# Designing a minibinder against a LuxR-family regulator from Lentzea

Target sequence: MRELASTTTGLLVLVFAAHAEALVRHDPAGLAEVASRFEEAGFLLHAAEAAAESGDRVLFGQLIGACEGARTPALARTSLVPLTQREREVAVLAARGLTNRRIAESLVILVRTVDNHLSHAYAKLGIATRGELVPLFADDLAGRG
Starting binder sequence: SSEENMKEFLKLVRNIVDEARENPGGISVDALEKILRMVFFFAHNDPEFKPVYDEMKELIEKLRRQ

Predicted complex (target, then binder):
Amino acid sequence: MRELASTTTGLLVLVFAAHAEALVRHDPAGLAEVASRFEEAGFLLHAAEAAAESGDRVLFGQLIGACEGARTPALARTSLVPLTQREREVAVLAARGLTNRRIAESLVILVRTVDNHLSHAYAKLGIATRGELVPLFADDLAGRG
Amino acid sequence: SSEENMKEFLKLVRNIVDEARENPGGISVDALEKILRMVFFFAHNDPEFKPVYDEMKELIEKLRRQ
Repeated sequence: MRELASTTTGLLVLVFAAHAEALVRHDPAGLAEVASRFEEAGFLLHAAEAAAESGDRVLFGQLIGACEGARTPALARTSLVPLTQREREVAVLAARGLTNRRIAESLVILVRTVDNHLSHAYAKLGIATRGELVPLFADDLAGRG
Repeated sequence: SSEENMKEFLKLVRNIVDEARENPGGISVDALEKILRMVFFFAHNDPEFKPVYDEMKELIEKLRRQ
């Protein structure tokens, strides 16, 4: 139902808020609870991260087993916050080593717009540096002519 | 409601940023980066999150340089 999708979004923000609070308070039990809530929502990589933060190795091991074969592809296939077309275009060109100015010229947009797209892509991909783009887009870089 | 939950989350994040500025080292930079990713998720859809996202990003960059 359409209402369920809206309600699910509202519940997700509660899990993020609980996660942030547990991190700030250094609350292992809270982190384990957050991990269970992410797992129930199908956010297995987020769940595994929270479990690791909690120090609960049993829970972490169970979640990693559920993420079987997902250690690399699951990050690239994060389902809730996909890159927009523009974010992906900018990220691929940045991974190829183009400067922001060259990217802006190539896409016929402002350099500041490139900066914004990269910032958004970094956050969505869970990275904080430009160099981390290279392994994430290795297939796009390999054999591209 | 979803709007109330979003406003409470924004208030929580604001308090976290303020505390991190007043007590450097009280909240780890790794924790702040994780929270920044959460804030970014909502900043795309809610312009009220943009200022605190920018503040957190600048704060994290400053703390990383120390």

The target is a regulatory protein of the LuxR family, and the sequence shown may be only one domain of it. The binder is a 66-residue helical minibinder. Every structure and every outcome described here is computed; nothing has been measured.

What does the site look like? In the starting model, binder helices 1 and 2 lie against a greasy stretch of the target that includes L12, V13, F16, A17, A20, L23 and V24. Beside it are two acidic target residues, E49 and E53. The binder's F9, M38, F41 and F42 meet the greasy part, while its K34 pairs with the target's E53 and its R37 with E49. Each candidate below changes three binder residues of the current baseline.

## 1. N5→Y, I16→L, H44→K

Problem: On helix 1, N5 hydrogen-bonds to the backbone of the target's G10 and rests on V13 and L14, while I16 covers V24. H44, in a loop, has no steady contact. Is this candidate a better binder than the baseline?

Solution: No, it is predicted to be a much poorer one, and the baseline stays. The model finds no dependable placement, so there are no new contacts to read. One possible reason is that tyrosine is too bulky for the spot N5 fills, but the three mutations came together.

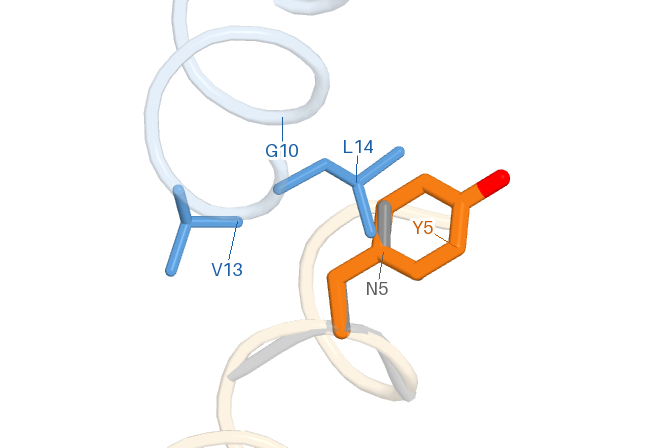
Close-up of N5→Y near the target's G10, V13 and L14, with the old side chain gray, the new one orange and target residues blue. Throughout, dashed lines are the polar contacts of just the one model drawn; the text follows the consensus of the predictions, so the two can differ.

## 2. I35→D, M38→Y, F40→Y

Problem: All three sit on helix 2. I35 packs against the target's A20, and M38 against F16, H19 and A20; F40 touches nothing steadily. If we swap them, does the binder hold onto the target any differently?

Solution: Yes, it is predicted to lose hold badly, so the baseline is unchanged. The complex is no longer modelled with confidence. Putting a charged aspartate where I35 met a greasy surface is a likely contributor, though the shares of the three cannot be separated.

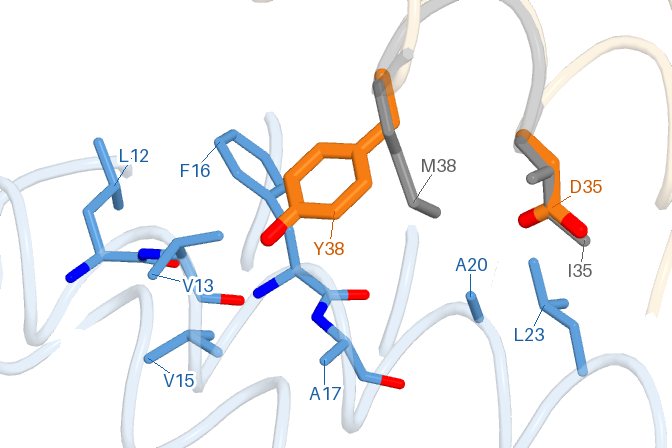
Close-up of M38→Y and I35→D, with target residues including F16, A17, A20 and L23.

## 3. K34→I, R37→F, Y53→H

Problem: K34 forms a salt bridge with the target's E53 and also packs on L23, and R37 forms one with E49. Y53, on helix 3, has no steady contact. Is this trio bad news for binding?

Solution: Yes, bad news by prediction, and the baseline stays. I34 keeps only L23, F37 finds no steady partner, H53 remains idle and the pose shifts. Losing both positive charges beside two acidic residues probably hurts.

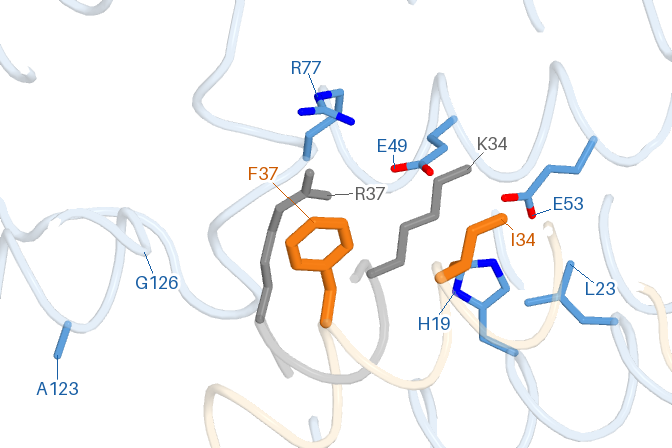
Close-up of K34→I and R37→F, with target residues including L23, E49 and E53.

## 4. G26→S, I27→L, K57→E

Problem: G26 and I27 share a loop. G26 only grazes the target's H26, and I27 packs on V24. K57, on helix 3, is free of steady contacts. Does the binder attach better after these mutations?

Solution: No, it is predicted to attach less well, and the baseline holds. L27 still covers V24, S26 makes no steady contact, and neither does E57. The pose moves, but the contacts do not explain the drop.

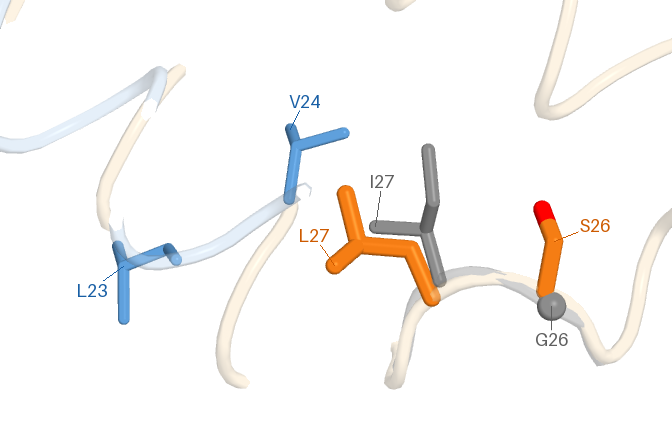
Close-up of I27→L and G26→S near the target's L23 and V24.

## 5. I16→V, A31→D, R37→Q

Problem: I16 packs on the target's V24, A31 just brushes L23, and R37 has its salt bridge with E49. Gain, loss or no change?

Solution: Loss, according to the prediction; the baseline stays. V16 keeps V24, and F42 gains a contact with L12. But Q37 loses its partner, and D31 rests on L23 with its negative charge near E53. Both changes make the charge balance beside the acidic residues less favorable, a plausible reason for the loss.

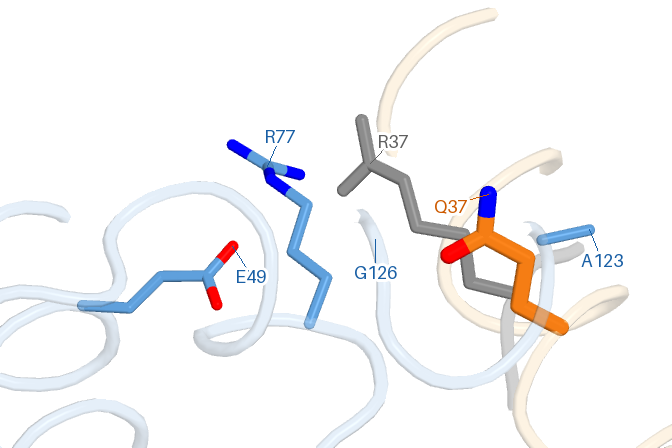
Close-up of R37→Q, with target residues E49, R77, A123 and G126.

## 6. S2→V, K7→R, D30→Y

Problem: S2, near the start of helix 1, lightly touches the target's S6 and G10. K7 on the same helix and D30 on helix 2 have no steady contacts. Imagine a binder that differs from the baseline only by these mutations: how would its affinity compare?

Solution: Higher affinity than the reference is predicted, and this candidate becomes the new baseline. V2 now packs on G10, and Y30 both packs on E53 and hydrogen-bonds to it. R7 stays without a steady contact. The pose shifts, costing N5 its contact with V13 and K34 its packing on E53. Replacing an acidic residue with a tyrosine that can hydrogen-bond to E53 may help, but the gain belongs to the set.

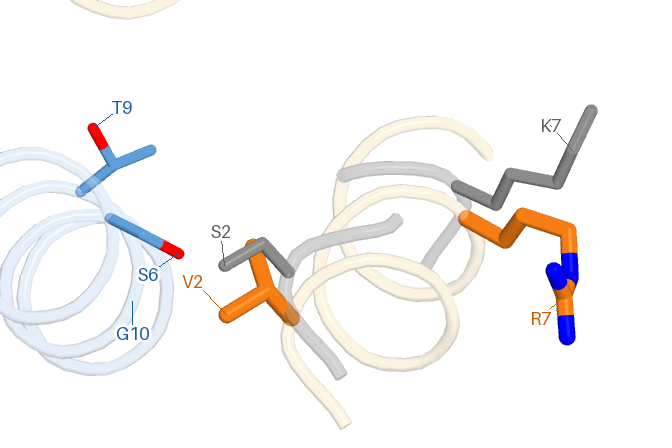
Close-up of S2→V and K7→R near the target's S6, T9 and G10.

## 7. F9→Y, Y30→F, F41→M

Problem: F9 packs on the target's V13, F16 and A17. Y30 hydrogen-bonds to E53 and packs on it, and F41 covers L12 and F16. Is this candidate a better binder than the baseline?

Solution: No, it is predicted to be poorer, and the baseline stays. Y9 keeps all of its predecessor's contacts, M41 keeps only F16, and F30 has no steady contact. M38 also trades H19 and A20 for H46 as the pose shifts. F30 lacks the hydroxyl that tyrosine offers a polar partner, which may be part of the cost.

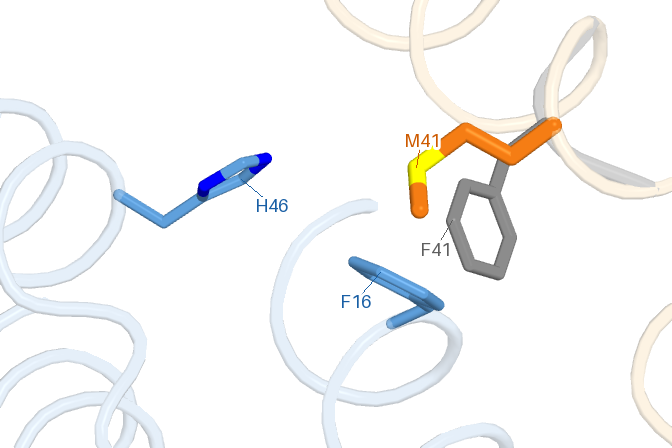
Close-up of F41→M near the target's F16 and H46.

## 8. L12→G, R37→P, F41→V

Problem: L12 on helix 1 packs on the target's A17. On helix 2, R37 pairs with E49 and F41 covers L12 and F16. Does this variant hold onto the target any differently?

Solution: Yes, it is predicted to lose hold severely, leaving the baseline in place. No trustworthy pose emerges. Glycine and proline both tend to disrupt helices, so the binder's own fold may suffer as well as its contacts.

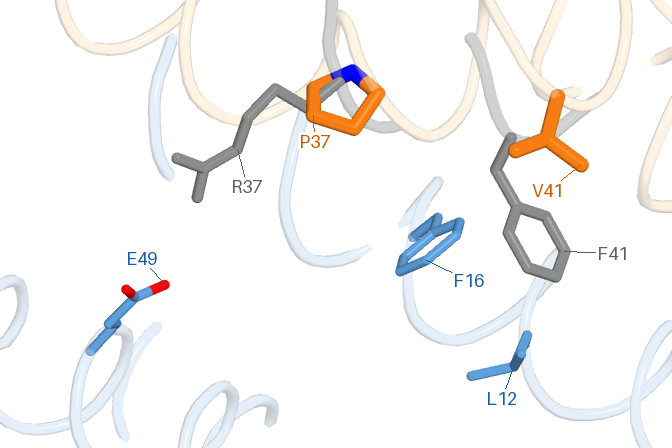
Close-up of F41→V and R37→P, with the target's L12, F16 and E49.

## 9. Y30→F, I35→Q, F41→H

Problem: Y30 hydrogen-bonds to the target's E53, I35 packs on A20, and F41 sits on L12 and F16. Would these mutations be bad news for binding?

Solution: Yes, very bad news by prediction; the baseline is kept. The modelled complex cannot be relied on, so contacts offer no detail. Polar glutamine and histidine replace two greasy side chains at a greasy surface, which probably weakens the packing.

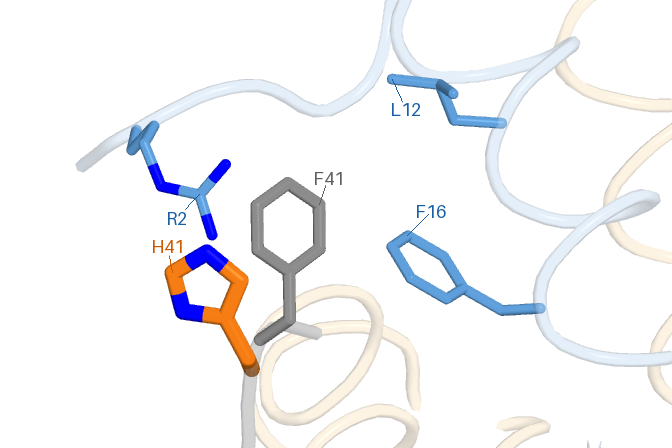
Close-up of F41→H, with the target's R2, L12 and F16.

## 10. N5→L, I27→V, Y30→K

Problem: In the baseline N5 packs on the target's L14, I27 on V24, and Y30 both packs on and hydrogen-bonds to E53. Does the binder attach better with these three replaced?

Solution: No, less well, the prediction says, so the baseline remains. L5 actually gains contacts, reaching G10, V13 and L14, and V27 keeps V24. K30, despite its positive charge, makes no steady contact with E53, and V2 loses G10 as the pose shifts. The lost tyrosine contacts may outweigh the extra packing.

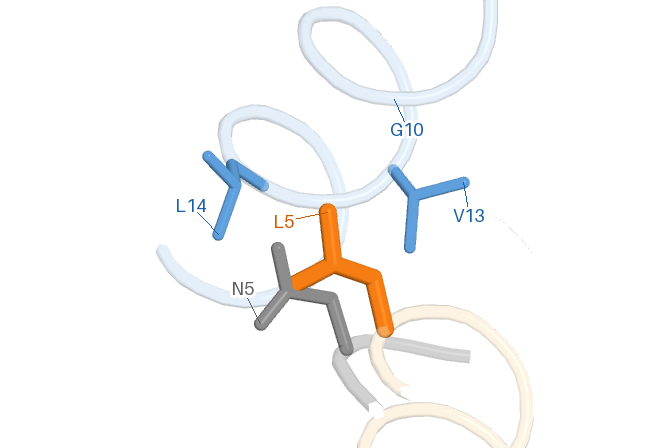
Close-up of N5→L near the target's G10, V13 and L14.

## 11. V2→T, A31→M, K34→Y

Problem: V2 packs on the target's G10 and A31 brushes L23. K34 now packs on H19 and L23 and forms salt bridges with both E49 and E53. Gain, loss or no change?

Solution: A large loss is predicted, and the baseline stays. The model offers no firm pose to inspect. Removing the lysine's charge from between two acidic residues is a reasonable suspect.

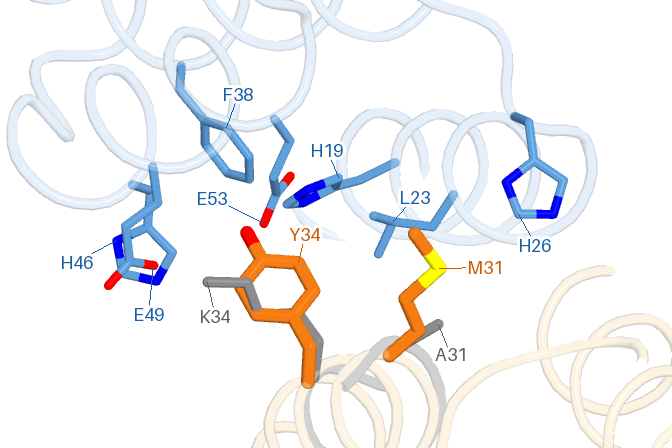
Close-up of K34→Y and A31→M, with target residues including H19, L23, E49 and E53.

## 12. V2→Q, K34→N, M38→A

Problem: V2 packs on the target's G10, K34 holds E49 and E53 and packs on H19 and L23, and M38 packs on F16, H19 and A20. How would the affinity of a binder with these mutations compare with the baseline's?

Solution: Lower affinity is predicted, so the baseline stands. Q2 touches S6 as well as G10, and R37 gains G126. However, N34 keeps only L23 and A38 only F16. The uncharged asparagine and the small alanine both give up contacts, which fits the loss.

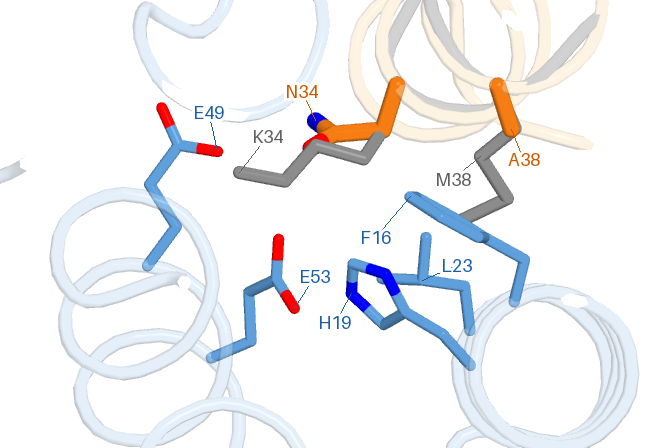
Close-up of K34→N and M38→A, with the target's F16, H19, L23, E49 and E53.

## 13. E22→R, Y30→D, K50→R

Problem: Y30 packs on and hydrogen-bonds to the target's E53. E22 on helix 1 and K50 on helix 3 have no steady contacts. Is this candidate a better binder than the baseline?

Solution: No, a poorer one is predicted, and the baseline stays. None of the new residues makes a steady contact. D30 gives up the tyrosine's contacts and brings back a negative charge in an acidic neighborhood, the likeliest cause.

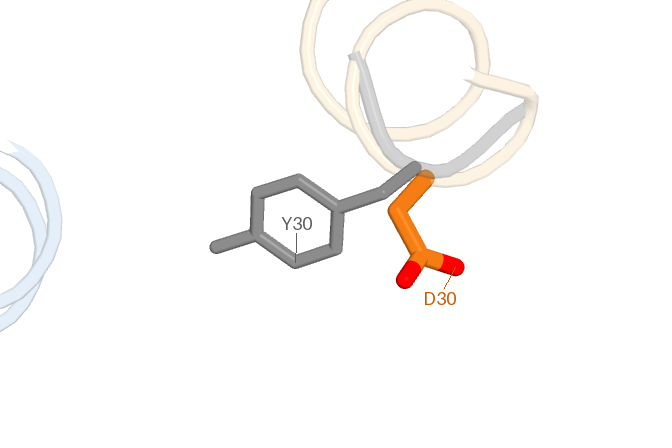
Close-up of Y30→D, with no target residue close enough to be drawn.

## 14. L36→A, F41→T, E48→D

Problem: F41 packs on the target's L12 and F16. L36, also on helix 2, and E48, in a loop, touch nothing steadily. With these mutations, does the binder hold on any differently?

Solution: Yes, it is predicted to hold on better, and this candidate becomes the new baseline. T41 packs on F16 and S119, and its backbone hydrogen-bonds to S119. F42 adds L12 and S119, and H44 hydrogen-bonds to N100. A36 and D48 remain without steady contacts. The smaller threonine may allow a closer approach here, though the three mutations were not tested apart.

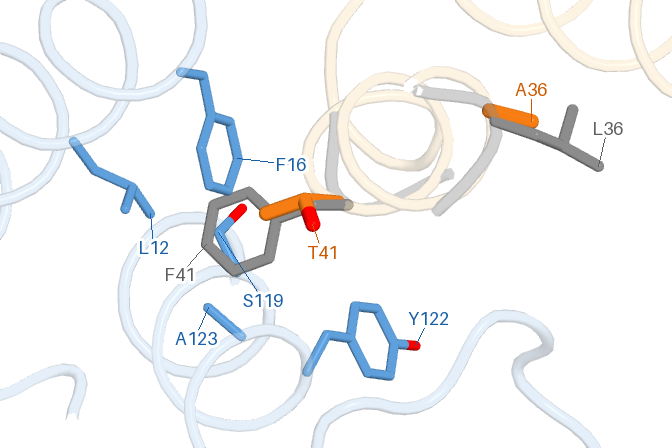
Close-up of F41→T and L36→A, with target residues including L12, F16 and S119.

## 15. K34→L, R37→K, M38→I

Problem: K34 packs on the target's L23 and E49 and pairs with E49 and E53. R37 pairs with E49 and packs on G126 and A128, while M38 covers F16, H19 and A20. Is replacing all three bad news?

Solution: Yes, seriously bad news by prediction, and the baseline stays. The pose is too uncertain to interpret. K37 keeps its positive charge, so the loss of charge at position 34 is the more natural suspect, with M38→I a possible contributor.

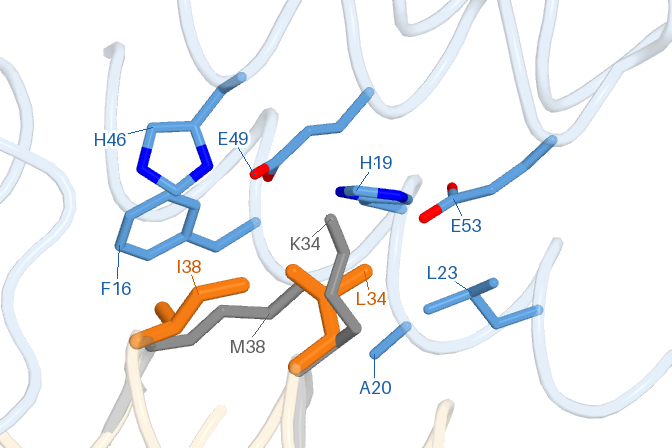
Close-up of K34→L and M38→I, with target residues including F16, L23, E49 and E53.

## 16. V2→S, Y30→V, F40→V

Problem: V2 packs on the target's G10 and Y30 on E53, with a hydrogen bond. F40 now packs on Y122, I127, A128 and T129. Does the binder attach better without them?

Solution: No, far less well, the model predicts, so the baseline is retained. S2 only grazes S6 and G10, and V30 and V40 have no steady contacts. The pose shifts, and T41's backbone loses its hydrogen bond to S119. Valine is much smaller than phenylalanine and has no aromatic ring, which may explain the empty patch around position 40.

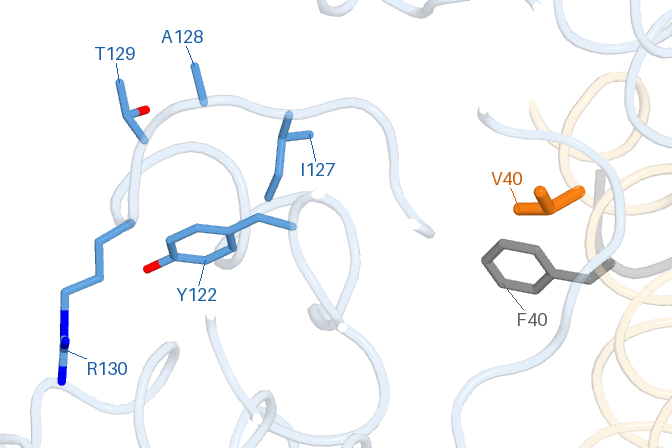
Close-up of F40→V, with the target's Y122, I127, A128, T129 and R130.

## 17. R7→K, L12→I, T41→F

Problem: L12 packs on the target's A17 and E21. T41 packs on F16 and S119, with its backbone hydrogen-bonded to S119. R7 has no steady contact. Gain, loss or no change?

Solution: A large loss is predicted, and the baseline stays. I12 keeps only E21, F41 keeps only F16, and K7 is still idle. F40 also drops I127, A128 and T129 as the pose shifts. The bulk of phenylalanine at position 41 may disturb this arrangement, but L12→I could contribute too.

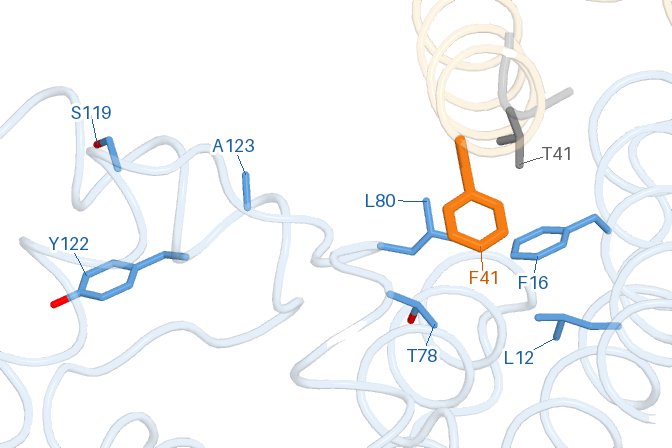
Close-up of T41→F, with target residues including F16, S119 and Y122.

## The best design

Candidate 14 is the best overall. It carries S2→V, K7→R, D30→Y, L36→A, F41→T and E48→D, and is predicted to be far better than the starting design.

Final binder sequence: SVEENMREFLKLVRNIVDEARENPGGISVYALEKIARMVFTFAHNDPDFKPVYDEMKELIEKLRRQ

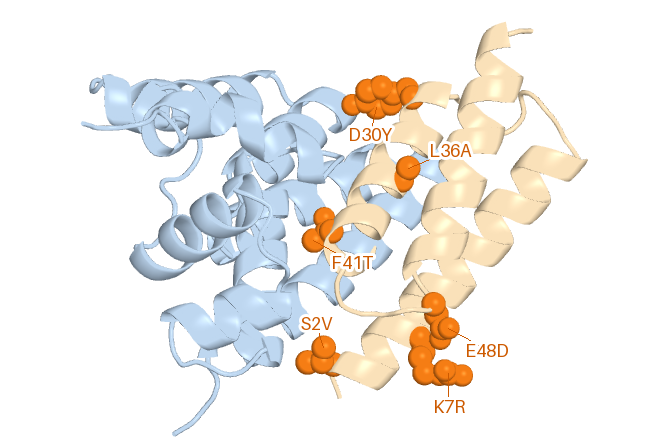
The whole final complex, with the target pale blue, the binder pale orange and the side chains that differ from the start shown as orange spheres.

## What does this target want from a binder?

The predictions favor a greasy face flanked by positive charge. F9, L12, I35, M38 and F42 cover the target's hydrophobic stretch from L12 to A20, and I16 and I27 cover V24. Polar or charged replacements at I35 appear only in candidates that fare far worse.

Next to the target's E49 and E53, the predictions favor lysine at 34 and arginine at 37. Every candidate that changes either one loses, though always alongside other mutations. Tyrosine at 30 suits E53: phenylalanine, lysine, aspartate and valine all appear only in losing sets.

At the far end of helix 2, large and aromatic F40 suits the patch around the target's Y122 and I127 to T129, while threonine at 41 looks better than phenylalanine. At position 2, valine is favored over serine, threonine and glutamine, with the same caution about grouped mutations.

What should be avoided? Negative charge near E49 and E53, polar groups against the greasy stretch, and helix-disrupting residues within the binding helices. Keeping a contact is no guarantee either: swaps at I16 and I27 that still reach V24 also sit in losing sets.